Our target today is an EthD domain-containing protein from Novosphingobium, and the sequence here may be just one domain of it.

Target sequence: MLIVLGFYRRRPDLSIEQFRTHWRDVHGPLIKRITDAHGLLLRYVQHHLTPDETYPFQEGVTAGAAGGFDGFSEGWFENEQTRDAYFALPAMKTETLEDERQFIDVSATRWVTLDSQHTIISGPSELLINYAQERQSAPVI

The binder is a minibinder of 63 residues, and this is where it begins.

Starting design: SQRVDLDRGGRLILIVELPNGVPPVENVYDLNDPKDKKAAAIVLAAFQKFAAQGRLKLEIRQQ

This is the structural model for those sequences.
Amino acid sequence: MLIVLGFYRRRPDLSIEQFRTHWRDVHGPLIKRITDAHGLLLRYVQHHLTPDETYPFQEGVTAGAAGGFDGFSEGWFENEQTRDAYFALPAMKTETLEDERQFIDVSATRWVTLDSQHTIISGPSELLINYAQERQSAPVI
Amino acid sequence: SQRVDLDRGGRLILIVELPNGVPPVENVYDLNDPKDKKAAAIVLAAFQKFAAQGRLKLEIRQQ
């Protein structure tokens, strides 16, 4: 199993809301459709960062300001060969890149492959991770 | 299907169908372009492996 993170900065002419809406509602479905045609990408998660937030216990630390990025994607591959094949697909040079140019400053994009991952505290089920959209609307149980 | 000469030039078409009801999809490379030739070699190897494992159907056309 190989995990790749993609860090994105929005285009300067877009608001954060325009970036988030396009990423979730346009780019997300595009990746799903392309992936259904090849099966190389096993998991795809969008991490939308909170902009310009200061942690309450440490002055000057801004949450969501990870190197000036507005979000990062998490992509899972079987191995390096399937990762390399995914990025070498014609759709990645055409449909995907063309859509990225609509909302991403492509020159600022950074790709990182995880060397290792260590779970120190297990936390709740993954099904709760969609909390950014639902945490204020969910009933208290 | 498996007789691919990447040094011959021309067009390589990798036609892929997953067992998920999605119609077959064509992946087209221009083997006269060195970047496309490299990309095609990488993708062909991955699709041939998946096809050998029964994870997709692969049809190869070279024109």

A word of caution first: every structure and every effect I describe comes from a structural model, so take them as likely but untested.

Let's look at how the starting design sits. Three parts of the binder meet the target. A loop brings Leu18 against the target's His38, and Asn20 hydrogen-bonds to the backbone of the target's Asp36. Strand 2 follows, with Val25 on the target's Ala37, and Asn27 and Tyr29 both on its Pro90; Tyr29 also hydrogen-bonds to the backbone of Ala88. Then comes helix 1. Its Ala39, Ile42, Val43, Phe47 and Phe50 cover a largely greasy stretch of the target that includes Leu40, Ala85, Ala88 and Leu89. Two salt bridges complete the picture: the binder's Asp36 with the target's Lys93, and the binder's Arg55 with the target's Glu78.

From here we change one residue at a time. Each edit is judged against the best design so far, which I'll call the parent. For now, the parent is the starting design.

## Step 1: N27M

We begin in strand 2, at position 27. Once N27M is in the sequence, affinity is predicted to be much lower. In the parent, Asn27 lies against the target's Pro90. With Met there, the model cannot settle on a way to dock the binder, so there are no new contacts to read. Asn is polar and Met is longer and greasy, so the likely inference is that this spot does not welcome a bulkier nonpolar chain. The edit is dropped, and the parent is unchanged.

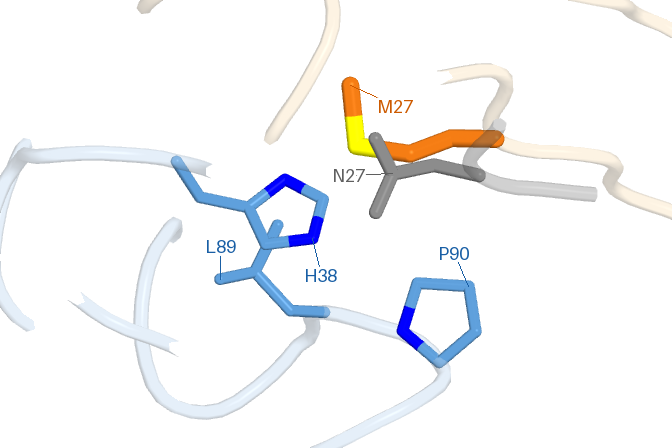
Close-up of N27M, with the old side chain in gray, the new one in orange and the target's His38, Leu89 and Pro90 in blue. Only one of the repeated predictions is pictured each time, with dashes for its possible hydrogen bonds; a bond that most other predictions lack is treated as absent in the text.

## Step 2: V22F

Now to the loop, at position 22. Should V22F be made, recognition of the target is predicted to deteriorate badly. Val22 only grazes the target's Asp36 in the parent. Phe22 makes fuller contact with that same residue, and the neighboring Leu18 picks up Asp36 and Ala37 as well. So here is a useful surprise: more contact, yet a much poorer prediction. Perhaps a large aromatic ring is simply too big beside an acidic residue, though the contacts alone don't prove it. Val22 stays.

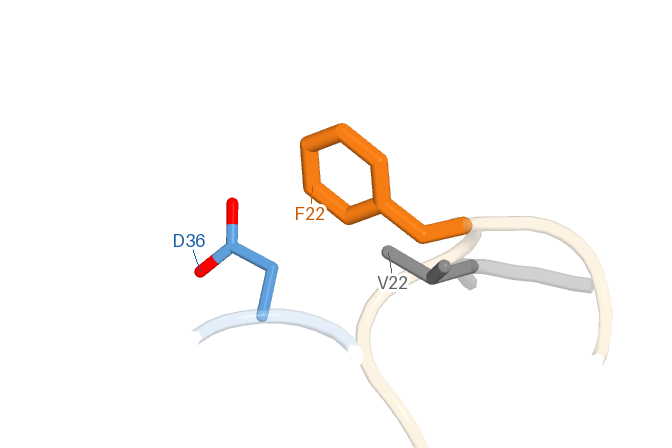
Close-up of V22F, with the target's Asp36 drawn.

## Step 3: Y29F

Back to strand 2, where the edit takes a single hydroxyl off an aromatic ring. Y29F is expected to improve binding. Tyr29 rests on the target's Pro90 and hydrogen-bonds to the backbone of Ala88. Phe29 keeps the proline and gives up the hydrogen bond. The inference is that a nonpolar ring suits this greasy patch better, and that the lost hydrogen bond was worth little. Y29F is carried forward, so the parent now has Phe29.

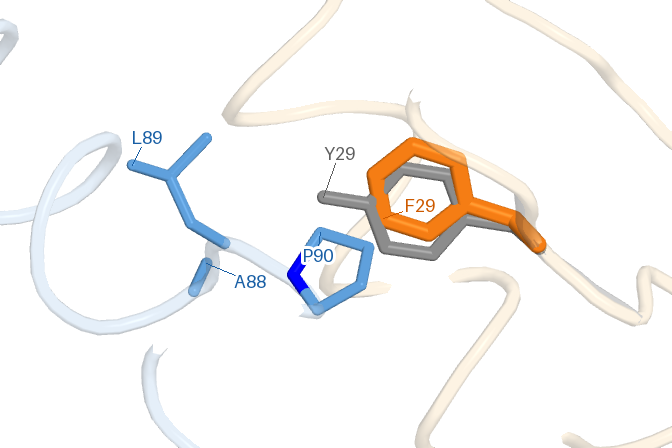
Close-up of Y29F, with the target's Ala88, Leu89 and Pro90 drawn.

## Step 4: A39N

Next is helix 1, position 39, where a small nonpolar residue becomes a polar one. A39N is, by prediction, binding-neutral. Ala39 sits against the target's Ala88, and Asn39 does the same. Nearby, Ile42 now reaches Ala88 too. The main contact survives the swap, which probably explains why so little changes. With no gain to keep, the parent retains Ala39.

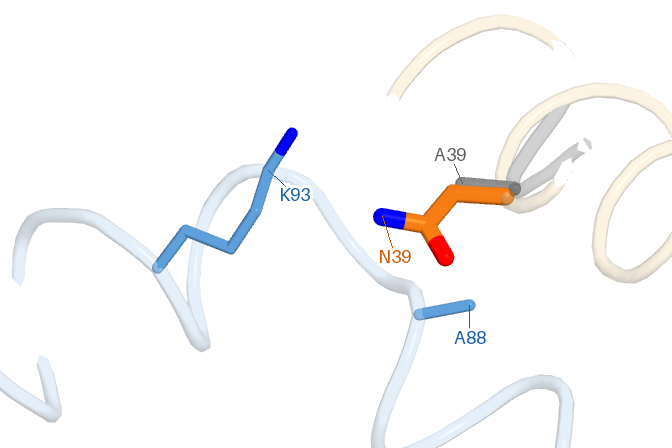
Close-up of A39N, with the target's Ala88 and Lys93 drawn.

## Step 5: F50L

Farther along the same helix, we trade an aromatic residue for a smaller greasy one. Put simply, F50L is predicted to make this binder stick to the target just as before. Phe50 covers the target's Leu40 and Thr82. Leu50 makes only light contact, with Leu40 and Glu78. Contact shrinks but the prediction holds, so the ring itself may matter less than having something nonpolar here. The parent keeps Phe50.

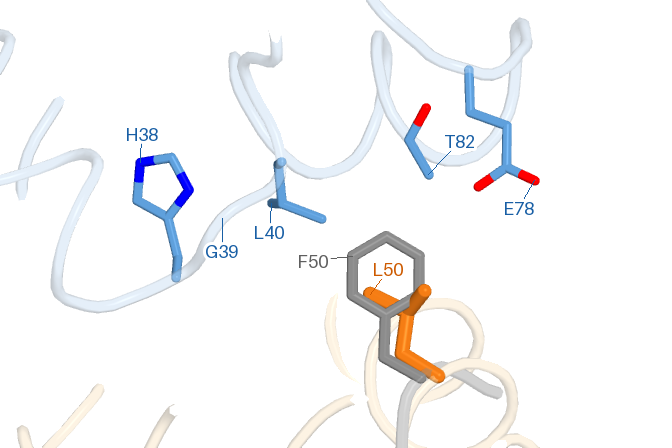
Close-up of F50L, with the target's His38, Gly39, Leu40, Glu78 and Thr82 drawn.

## Step 6: F50T

Same position, but this time the replacement is small and partly polar. Incorporating F50T is predicted to reduce affinity substantially. Thr50 has only slight contact with the target's His38 and Leu40. Other contacts shift as well: Leu18 leaves His38, Asn20 loses its hydrogen bond to the backbone of the target's Asp36, and Ala39 comes away from Ala88, while Leu56 gains His38. Set beside F50L, which also touches lightly, this suggests that losing greasy character is what hurts. Phe50 stays in the parent.

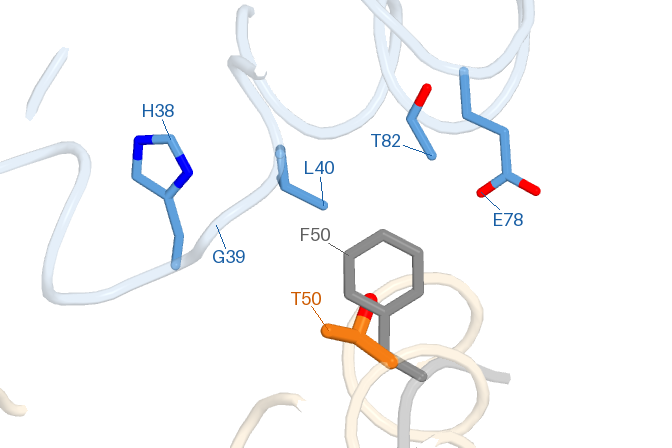
Close-up of F50T, with the target's His38, Gly39, Leu40, Glu78 and Thr82 drawn.

## Step 7: K49E

One residue back on the helix, a positive charge becomes a negative one. Once K49E is in the sequence, affinity is predicted to be much higher. Yet the local view is modest. Lys49 lightly touches the target's Asn79 and Gln81, and Glu49 lightly touches Gln81 alone. Elsewhere, Val22 settles onto the target's Asp36 and Ala37, and Val25 adds His38, while Ala39 loses Ala88. These contacts don't explain so large an effect, and I'd rather say so than invent a reason. K49E is carried forward, so the parent now has both Phe29 and Glu49.

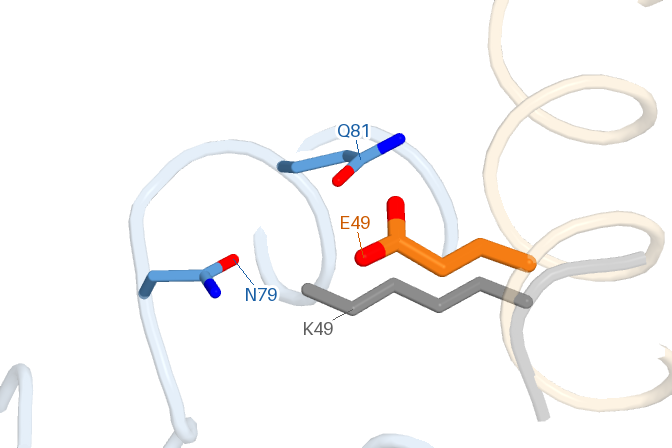
Close-up of K49E, with the target's Asn79 and Gln81 drawn.

## Step 8: V22L

We return to loop position 22, which now has fuller contact in the parent. Should V22L be made, recognition of the target is predicted to deteriorate sharply. Val22 sits on the target's Asp36 and Ala37, but Leu22 finds no lasting contact at all. Leu18 and Val25 both lose His38, and Asn20 loses its hydrogen bond to the backbone of Asp36. Leu is just slightly larger than Val and equally greasy, so size is the likelier culprit. The parent keeps Val22.

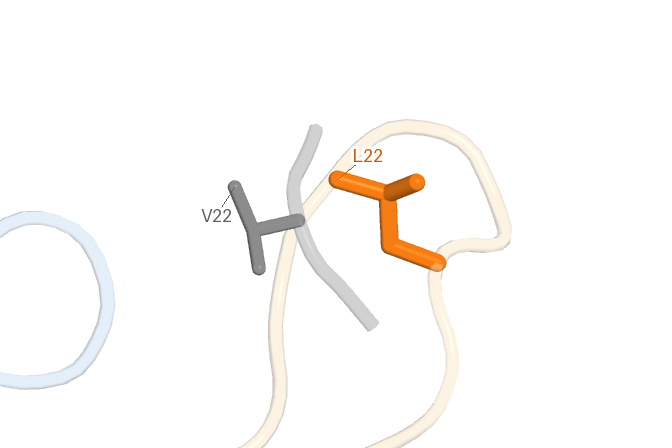
Close-up of V22L, with the old binder laid onto the new pose and no target residue close enough to be drawn.

## Step 9: F47Y

On helix 1 again, this edit adds a hydroxyl to an aromatic ring. F47Y is expected to leave binding as is. Phe47 lies on the target's His38, Leu40 and Leu89. Tyr47 keeps both leucines and hydrogen-bonds to the backbone of His38. Ala46 also gains Gln81, while Leu18 loses His38. The new hydrogen bond may be offset by what goes missing elsewhere. The parent retains Phe47.

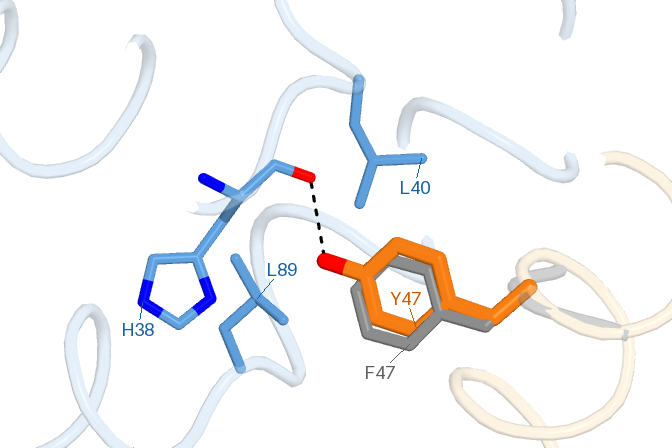
Close-up of F47Y, with the target's His38, Leu40 and Leu89 drawn.

## Step 10: L18E

Now the loop at position 18, where a greasy residue gives way to an acidic one. L18E is, by prediction, a heavy loss for binding. Leu18 rests on the target's Ala37 and His38. Glu18 holds on to His38 and hydrogen-bonds to the backbone of Gly39, but it leaves Ala37. A plausible reason is that a negative charge fits poorly where a nonpolar chain had been resting. Leu18 stays in the parent.

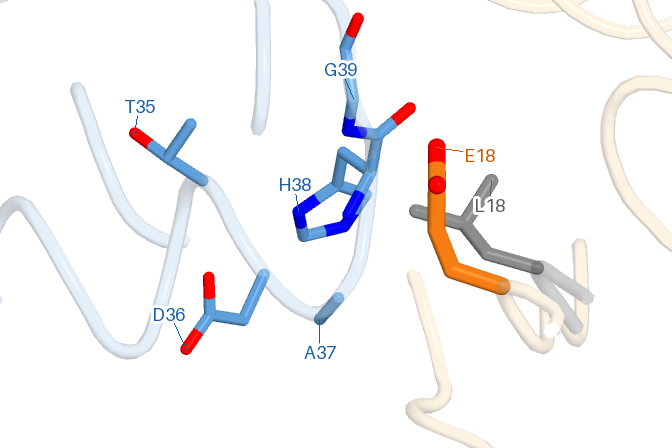
Close-up of L18E, with the target's Thr35, Asp36, Ala37, His38 and Gly39 drawn.

## Step 11: N27I

Strand position 27 comes up again, this time with a branched greasy residue. Put simply, N27I is predicted to make this binder stick to the target far less tightly. In the current parent, Asn27 hydrogen-bonds with the target's His38 and rests on Pro90. With Ile27, the model again finds no docking it can trust. Ile cannot make that hydrogen bond, which probably contributes. Asn27 remains.

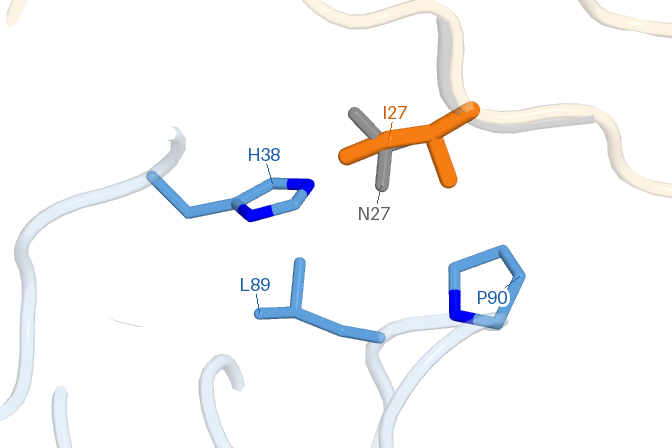
Close-up of N27I, with the variant laid onto the earlier design's pose and the target's His38, Leu89 and Pro90 drawn.

## Step 12: V22M

Back to position 22, with a longer, flexible side chain. Incorporating V22M is predicted to cut affinity severely. Val22 covers the target's Asp36 and Ala37, whereas Met22 just brushes Asp36. Like Phe and Leu before it, Met is larger than Val, and the simplest inference is that this loop has little room to spare. The parent keeps Val22.

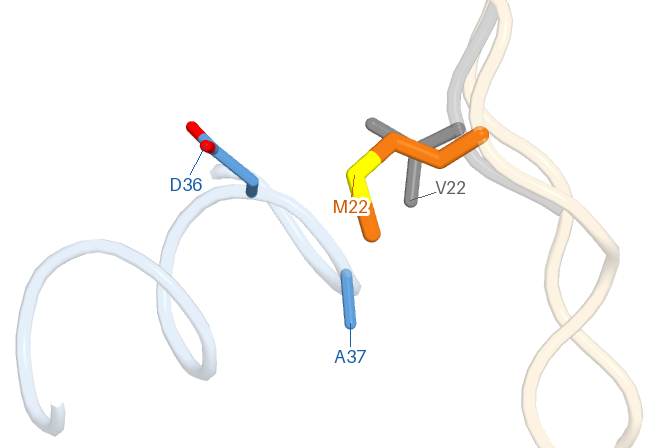
Close-up of V22M, with the target's Asp36 and Ala37 drawn.

## Step 13: L18F

At loop position 18, we now stay nonpolar but go larger. Once L18F is in the sequence, affinity is predicted to be much lower. Phe18 keeps both of Leu18's partners, the target's Ala37 and His38, and adds Gly39. Once more, extra contact does not bring a better prediction. The ring may be too bulky for this spot, although the contacts don't show a clash. Leu18 stays.

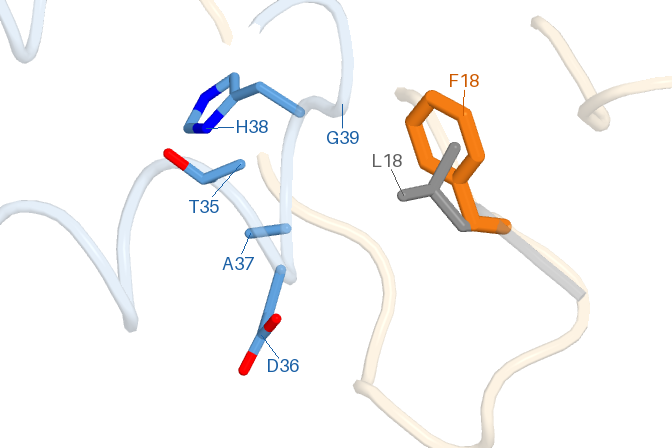
Close-up of L18F, with the target's Thr35, Asp36, Ala37, His38 and Gly39 drawn.

## Step 14: F29V

Here we revisit position 29, swapping the ring for a small greasy chain. Should F29V be made, recognition of the target is predicted to deteriorate greatly. Phe29 lies on the target's Pro90, and Val29 scarcely reaches it. Ala39 gains Ala88 and Lys93, but Val25 loses His38. Val is nonpolar too, so what it seems to lack is the size of an aromatic ring. The parent keeps Phe29.

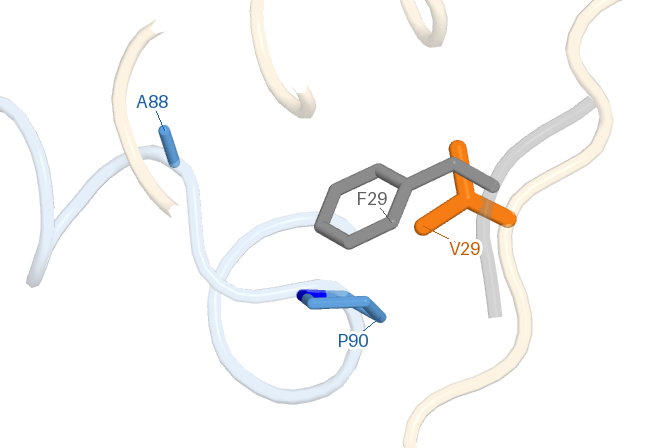
Close-up of F29V, with the target's Ala88 and Pro90 drawn.

## Step 15: L18H

Position 18 once more, with a ring that is polar. L18H is expected to weaken binding. His18 still sits on the target's His38 and hydrogen-bonds to the backbone of Ala37 and His38. Those polar contacts apparently don't make up for the greasy side chain they replace. Leu18 remains in the parent.

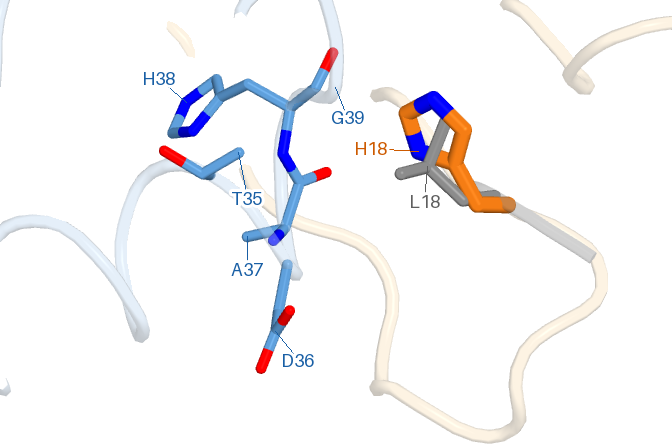
Close-up of L18H, with the target's Thr35, Asp36, Ala37, His38 and Gly39 drawn.

## Step 16: L18S

The same position now receives a small polar residue. L18S is, by prediction, a loss for binding. Ser18 hydrogen-bonds to the backbone of the target's Asp36 and Ala37, but Leu18's packing against Ala37 and His38 is gone. As with His, hydrogen bonds seem a poor exchange for nonpolar contact. The parent is unchanged.

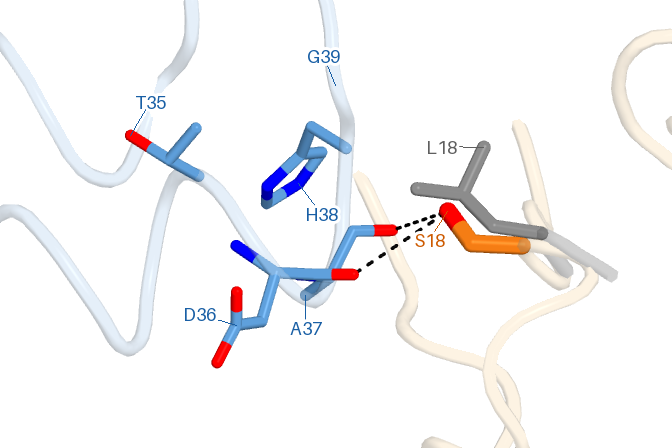
Close-up of L18S, with the target's Thr35, Asp36, Ala37, His38 and Gly39 drawn.

## Step 17: F29H

Finally, position 29 receives a ring that is smaller and more polar. Put simply, F29H is predicted to make this binder stick to the target much less tightly. Phe29 rests on the target's Pro90; with His29, the model offers no dependable docking. Being aromatic is evidently not enough, and polarity is the likely problem. Phe29 stays.

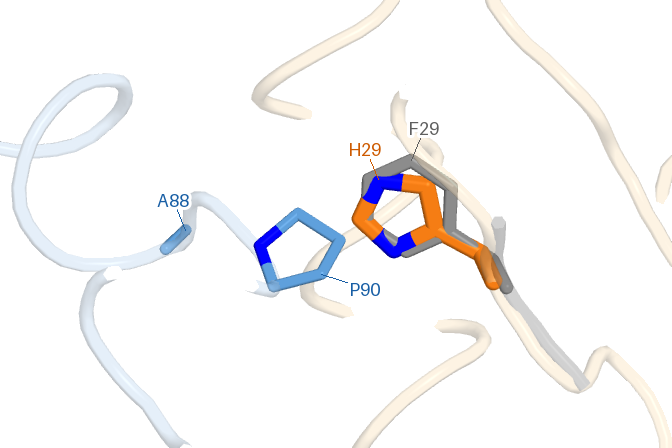
Close-up of F29H, with the variant laid onto the earlier design's pose and the target's Ala88 and Pro90 drawn.

## Where we end up

The best design is the starting one with Y29F/K49E, and it is predicted to bind far better than the start.

Final design: SQRVDLDRGGRLILIVELPNGVPPVENVFDLNDPKDKKAAAIVLAAFQEFAAQGRLKLEIRQQ

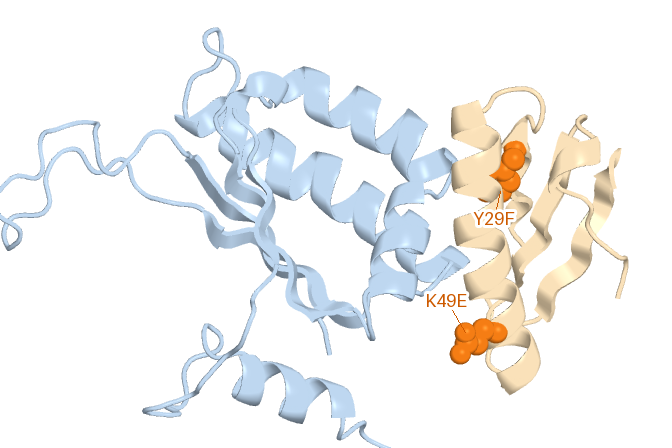
The whole final complex, with the target in pale blue, the binder in pale orange and the side chains that differ from the start as orange spheres.

## What this target wants

The predictions favor a snug, mostly greasy binder with a few polar contacts in the right places. Against the target's Pro90, position 29 wants a large nonpolar ring: Phe beats Tyr, while Val and His both fail. Beside it, position 27 favors Asn, and the greasy Met and Ile are to be avoided.

In the loop, position 18 wants Leu. Acidic, polar and bulkier aromatic replacements all look worse, even when they gain hydrogen bonds or contact. Position 22 favors the compact Val, and every larger greasy residue tried there does badly.

On the helix, position 50 needs nonpolar character, from Phe or Leu but not Thr. Position 47 accepts Phe or Tyr, and position 39 tolerates Ala or Asn. Glu is strongly favored over Lys at position 49, for reasons the contacts leave open.

Other residues appear to hold the interface but were never varied: Asn20, Val25, Ile42 and Val43, plus the binder's Asp36 and Arg55 with their salt bridges to the target's Lys93 and Glu78. Keeping them is sensible, but untested. And the broadest lesson is to be wary of counting contacts: at positions 18 and 22, a bigger side chain touched more and was still predicted to bind worse.